User: What is the target, and where is the binding site?

Model: The target is the protein component of ribonuclease P, the enzyme that trims precursor tRNAs, from a Chlorobiota bacterium. The site spans helices, strands and an arginine-rich loop.

User: Here is the target sequence: MVKLRPLKRRKEIQHLWEQGQRLTSAMMTVVVLYREGENKGDVGYVVSVPRRRVRQAVERNRLRRLMRAALCTAVKQMQSTEGDIPFRAVGLVWRGSEEKPVKRLRLWDILPQVRELLRRAWEGCL

And here is the starting minibinder: PETADEAFKRFLESLLRALKRSGGADRRLYEAVRFALDILDDFEDDEEEDDIDWARVFRRILERV

The predicted pose of the binder on its target:
Amino acid sequence: MVKLRPLKRRKEIQHLWEQGQRLTSAMMTVVVLYREGENKGDVGYVVSVPRRRVRQAVERNRLRRLMRAALCTAVKQMQSTEGDIPFRAVGLVWRGSEEKPVKRLRLWDILPQVRELLRRAWEGCL
Amino acid sequence: PETADEAFKRFLESLLRALKRSGGADRRLYEAVRFALDILDDFEDDEEEDDIDWARVFRRILERV
């Protein structure tokens, strides 16, 4: 079972932003770095919720937890289906939600888009 | 006084407004600038040790448009 490791070093985060391939949906942008060769190991991640899109810190922190949970769930499901995970690192950047205020969002509101974004990223690897 | 990161954020905001006024003809550029502003905007403005070079990040994002 692959593990998700939070990217804490700013140089690693900067590298992801600089080199990662971006895919966008209504609610989020995903940024992926692909593995090279036979690299196996933890998948690095970062989640970002812009202050201008979610003004209250409490709501931003809750949303980050939801996004982390959705990413973890989606990666586990992908690994179960596909075997290997092609990502060295994954970033999720919140864009917004027109149907629900952030305080009412739940895991099942965002998980489908995270799954679809990762599926698209997987297909780009093939 | 304004930090370099704050100045760069103001620059990106101005650029995004200009792209909106042009009617969104260059959608990829608009989305790239929007993305850069979003990731910069989440960042705390305290310690500057080991800081992210946001101008370089933006340049790299543009190169991939």

How do they meet?

Model: The structures and binding changes here are all computed, with none measured in the lab. The binder's second helix lays Phe35 and Ile39 against target Trp17 and Val93, while its aspartates face target Arg51 to Arg53 and Arg64. The following loop and third helix reach target Arg10, Gln14 and Glu18. Each trial is compared with the running best, initially this design.

User: Is binding gained or reduced with Phe43→Met?

Model: Reduced, the prediction says. Binder Phe43 rests against target Arg10, whereas methionine finds no lasting contact, and binder Asp41 loses a backbone hydrogen bond to target Arg51. A flat ring probably fits better than a flexible chain, so Phe43 stays.

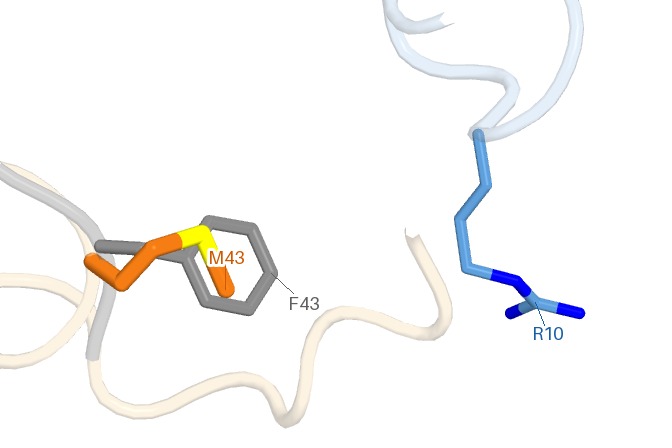
Phe43→Met near target Arg10, with the old side chain gray, the new one orange and target residues blue. Dashes in these pictures mark polar contacts in a single prediction; some don't hold up in repeat predictions, and the text doesn't count them.

User: Quick question: does Asp45→Gly + Asp46→Arg + Arg60→Lys make it bind better?

Model: Yes, predicted binding goes up, making this the running best. Neither aspartate had a steady contact. Gly45 grazes target Arg51, Arg46 has no steady partner yet, and Lys60 lies against target Glu18 as arginine did. Binder Phe43 also gains target Trp17, but no single mutation can take the credit.

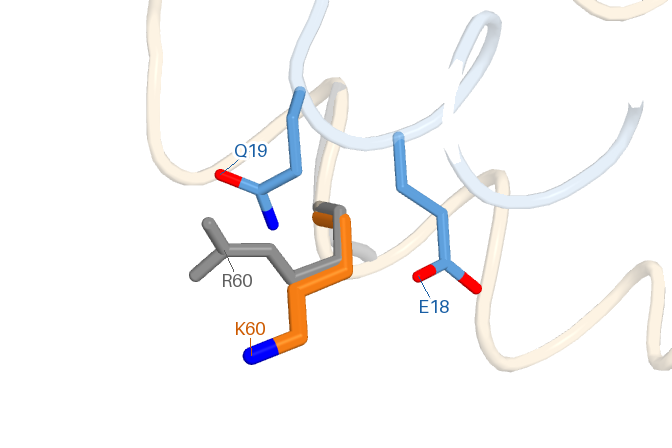
Arg60→Lys beside target Glu18 and Gln19.

User: Should I prioritize Asp41→Ser?

Model: No, predicted binding falls. Binder Asp41 hydrogen-bonds to the backbone of target Arg51 and Arg52. Serine keeps only part of that network, suggesting that this basic loop prefers a carboxylate.

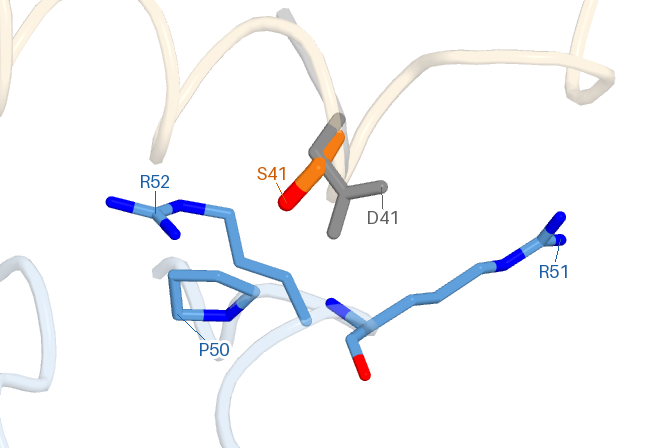
Asp41→Ser beside target Pro50, Arg51 and Arg52.

User: Estimate how Asp38→Tyr + Ile39→Thr + Asp51→Tyr + Asp53→His affects binding.

Model: It likely impairs it severely, and no reliable bound arrangement emerges. In the running best, Asp38 forms salt bridges with target Arg52 and Arg53, Ile39 covers target Trp17 and Val93, and Asp51 and Asp53 bond through their backbones to target Arg10 and Gln14. Losing charge pairing and hydrophobic contact together may be too much.

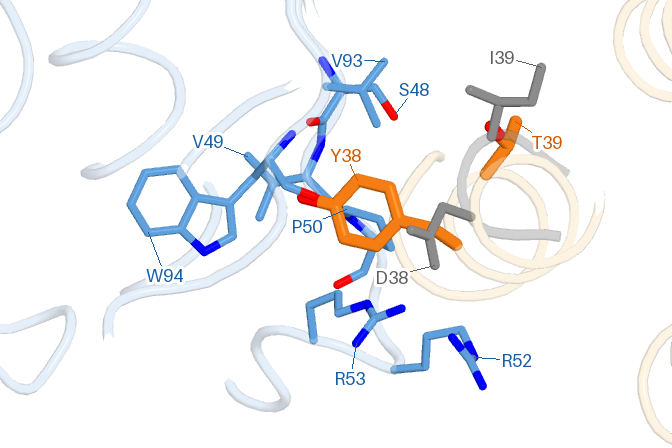
Asp38→Tyr + Ile39→Thr near target Pro50, Arg52, Arg53 and Val93, with the variant laid onto the earlier pose.

User: Can Arg34→Ser be regarded as beneficial?

Model: No, it is predicted to be inconsequential, so Arg34 stays. Binder Arg34 sits near the like charges of target Arg53 and Arg95, while serine hydrogen-bonds to target Arg52 and Arg53. That looks favorable, and the contacts don't explain the lack of gain.

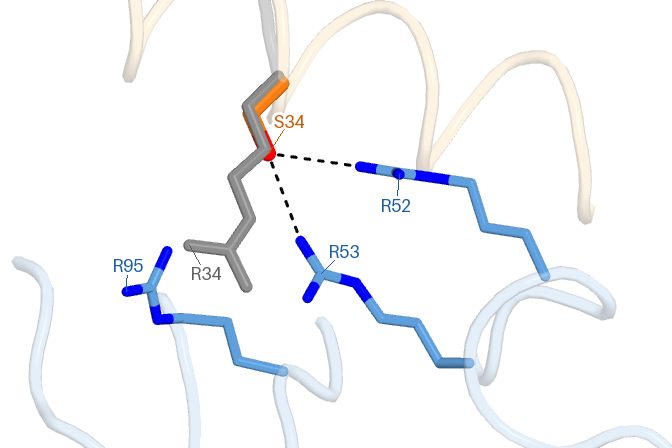
Arg34→Ser near target Arg52, Arg53 and Arg95.

User: How does Glu47→Gly affect the favorability of binding?

Model: It is predicted to go up, and this becomes the running best. Neither residue at this binder loop position holds on to the target, but neighboring Glu48 gains a backbone hydrogen bond to target Arg10. Glycine's flexibility may let the loop settle there.

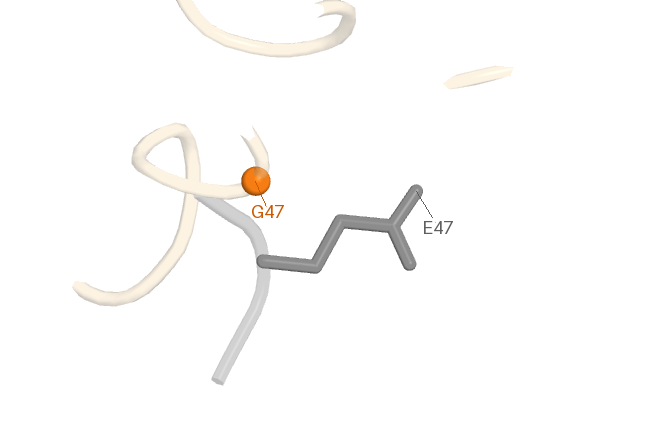
Glu47→Gly, with the old binder laid onto the new pose and no target residue close enough to draw.

User: Is binding gained or reduced with Ile61→Val?

Model: Neither; predicted binding is about the same, and the running best stands. Both side chains only brush target Trp17 and Arg22 from the third helix, so one methyl group seems to matter little.

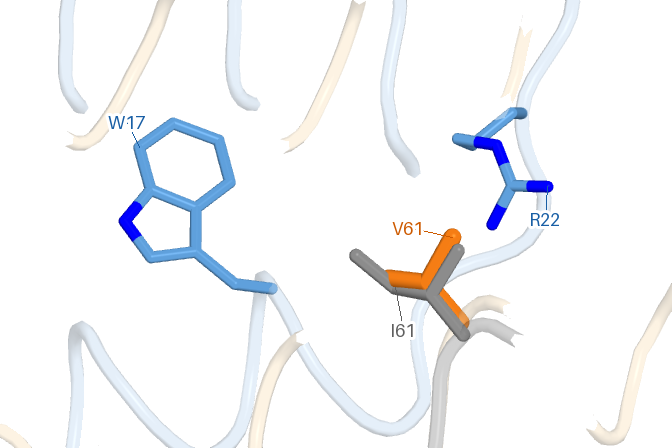
Ile61→Val near target Trp17 and Arg22.

User: Does Ala7→Arg + Phe11→Arg + Ile61→Val make it bind better?

Model: No, it is predicted to bind worse. Val61 was neutral alone, which points to the new arginines in the first helix. Neither position contacts the target steadily, before or after. They may disturb the binder's fold or add unwelcome positive charge.

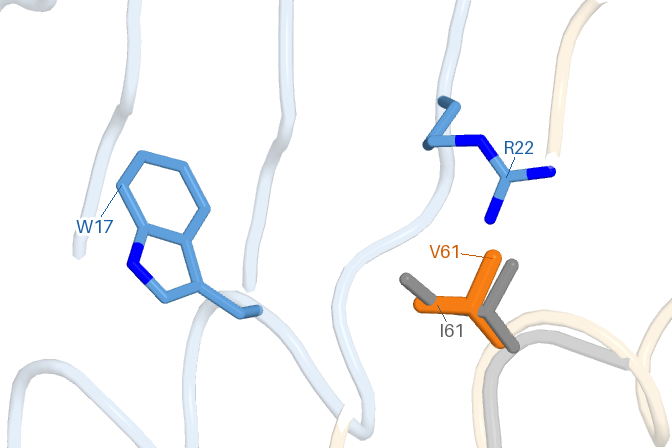
Ile61→Val, one of this trial's mutations, near target Trp17 and Arg22.

User: Should I prioritize Arg46→Gln?

Model: No, predicted binding drops. In the running best, binder Arg46 now hydrogen-bonds to the backbone of target Val47, despite the like charge of target Arg64 nearby. Glutamine loses that bond, and binder Phe43 comes away from target Ile13 and Trp17. Arginine's reach may anchor this end of the helix.

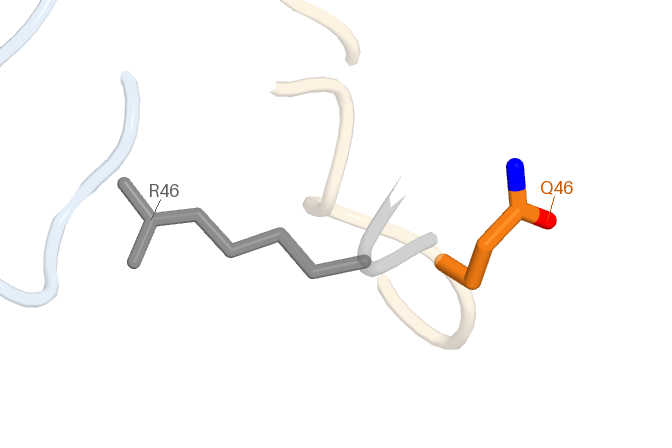
Arg46→Gln, with the old binder laid onto the new pose and no target residue close enough to draw.

User: Estimate the effect of Asp5→Asn + Lys9→His + Glu44→Leu + Ile61→Val.

Model: It likely improves binding, and all four mutations join the running best. His9 removes a positive charge near target Arg51, while Leu44 gives up a salt bridge to that arginine and merely skims it. Position 5 stays out of contact, and Val61 remains peripheral. Binder Asp42 regains a bond to the backbone of target Val49, and binder Val57 reaches target Trp17. Less repulsion may help, but the individual contributions are unresolved.

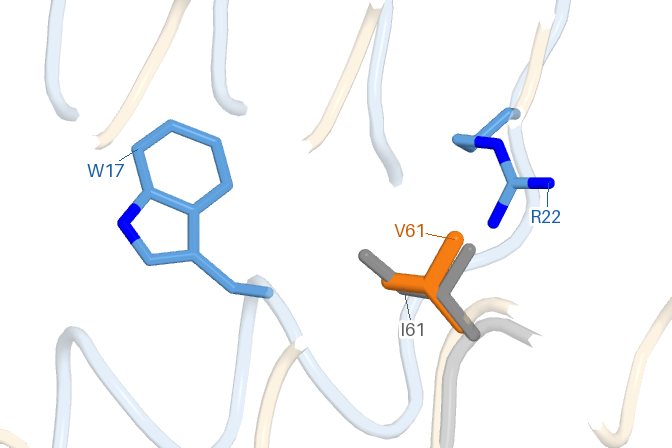
Ile61→Val, part of this combination, beside target Trp17 and Arg22.

User: Can Gly45→Asp be regarded as beneficial?

Model: No, it is predicted to be detrimental. Where glycine only grazes target Arg51, aspartate presses against it and forms a salt bridge with target Arg60. However, binder Asp41 loses its salt bridge and backbone bond to Arg51. Glycine probably leaves room for that more valuable pairing.

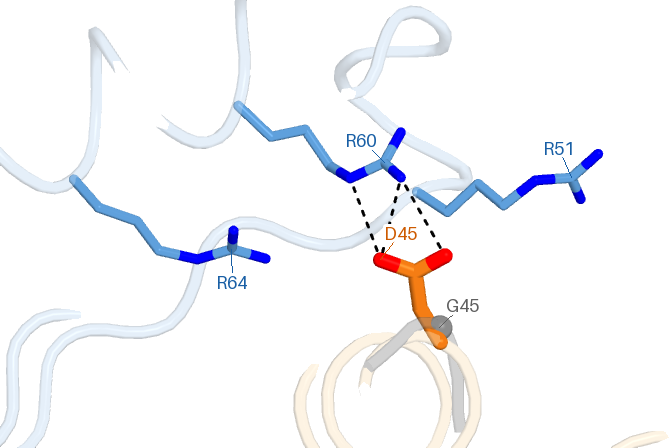
Gly45→Asp near target Arg51, Arg60 and Arg64.

User: How does Asp38→Trp + Asp42→Met + Glu48→Gln affect the favorability of binding?

Model: It goes down sharply in the prediction, and the binder shifts position. The acids' salt bridges vanish: Asp38 with target Arg52 and Arg53, Asp42 with target Arg64, and Glu48 with target Arg10. Trp38 and Met42 move to the patch around target Val93, and Gln48 has no steady partner. The new hydrophobic contacts apparently cannot compensate.

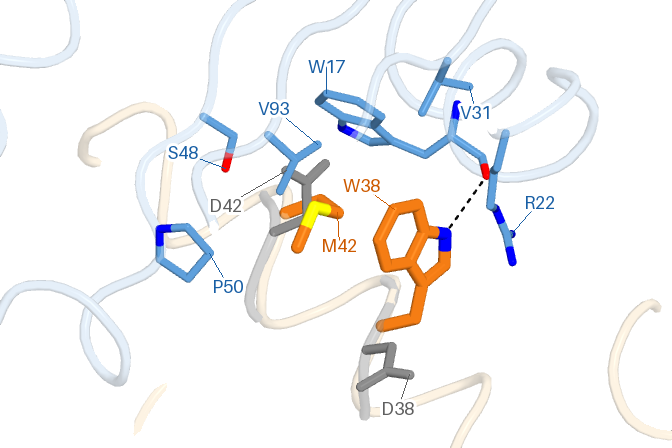
Asp38→Trp + Asp42→Met near target Trp17, Arg22, Val31, Ser48 and Val93, with the old binder laid onto the new pose.

User: Is binding gained or reduced with Asp42→Thr + Asp50→Lys + Asp51→Ser?

Model: Predicted binding is reduced. Thr42 keeps aspartate's hydrogen bond to target Ser48 but loses target Val49 and Arg64. Lys50 loses a faint contact with target Arg10, while Ser51 still leans on it. Removing negative charge opposite a basic surface is a plausible cause.

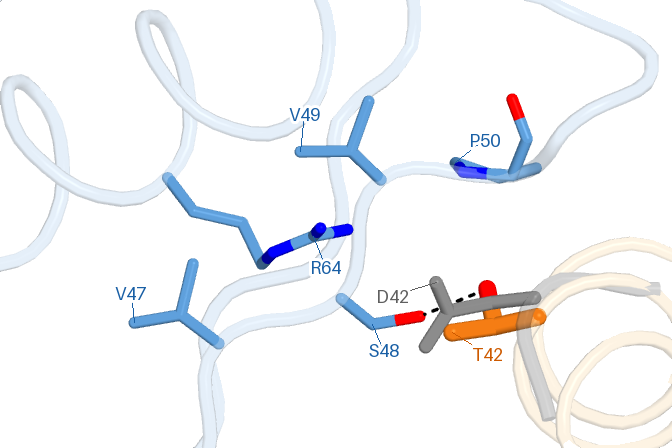
Asp42→Thr near target Ser48, Val49 and Arg64.

User: Does Leu44→Asp make it bind better?

Model: No, it is expected to bind worse. Aspartate turns leucine's light touch on target Arg51 into a salt bridge, but binder Asp41 loses target Pro50, and binder Glu48 loses its backbone bond to target Arg10. As at position 45, an extra acid seems to unsettle existing contacts.

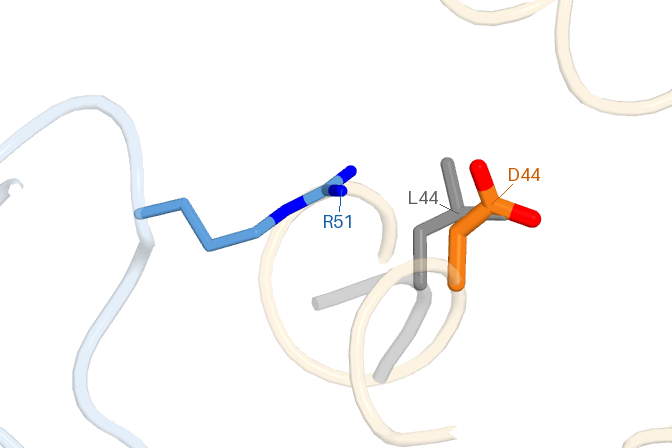
Leu44→Asp beside target Arg51.

User: Should I prioritize Phe35→Gln + Leu37→Tyr + Asp38→Lys + Gly45→Ser?

Model: No, predicted binding falls steeply, with no trustworthy placement of the binder. Binder Phe35 normally covers target Trp17, Arg22, Thr29, Val31 and Val93, while Leu37 meets target Arg52 and Gly45 skirts target Arg51. Losing the ring and reversing Asp38's charge beside target arginines are both plausible causes.

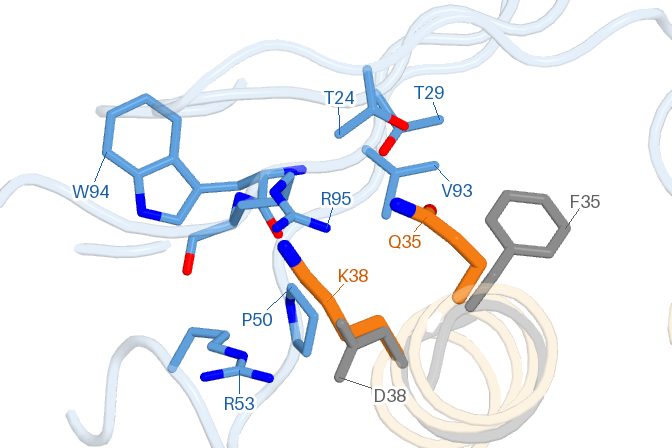
Phe35→Gln + Asp38→Lys near target Thr29, Arg53, Val93 and Arg95, with the variant laid onto the earlier pose.

User: Estimate the effect of Asp42→Trp + Gly45→Asp + Arg46→Trp.

Model: It likely impairs binding greatly, and no dependable complex is predicted. Asp45 was already unfavorable alone. The bulky tryptophans also replace binder residues that hydrogen-bond along target Val47 to Val49, and may not fit there.

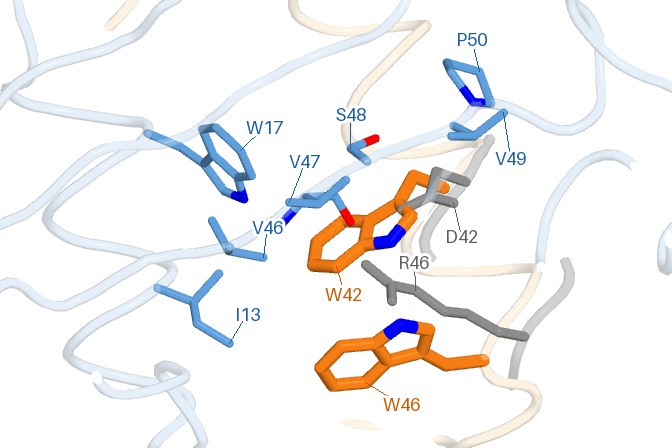
Asp42→Trp + Arg46→Trp near target Ile13, Trp17 and Val46 to Pro50.

User: Which design is best overall?

Model: It carries Asp5→Asn + Lys9→His + Glu44→Leu + Asp45→Gly + Asp46→Arg + Glu47→Gly + Arg60→Lys + Ile61→Val. It is predicted to bind far better than the start, with a confidently modelled interface.

Its sequence is: PETANEAFHRFLESLLRALKRSGGADRRLYEAVRFALDILDDFLGRGEEDDIDWARVFRKVLERV

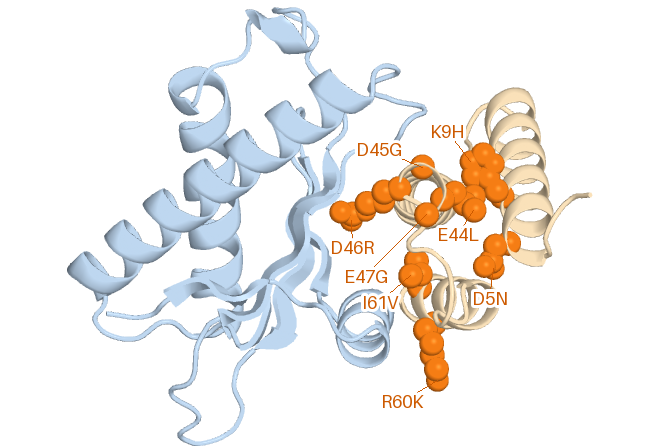
The final complex, with the target pale blue, the binder pale orange and side chains that differ from the start as orange spheres.

User: What does this target want from a binder?

Model: The predictions favor hydrophobic binder residues Phe35, Ile39 and Phe43 around target Trp17, alongside well-placed acids: Asp38 and Asp41 at the target's Arg51 to Arg53 loop, Asp42 at its Ser48 and Arg64, and Glu48 at its Arg10. They also favor a long hydrogen-bond donor at binder position 46 and glycine at 45 and 47. Single mutations support Asp41, Phe43, Gly45, Arg46 and Gly47, while the others rest on contacts and combined changes. Binder positions 34 and 61 tolerate the substitutions tried.

They disfavor bulky or positive replacements for the central aspartates, arginines at binder positions 7 and 11 together, and aspartate at 44 or 45. Even on this basic target, a new salt bridge can apparently cost more in neighboring contacts than it adds.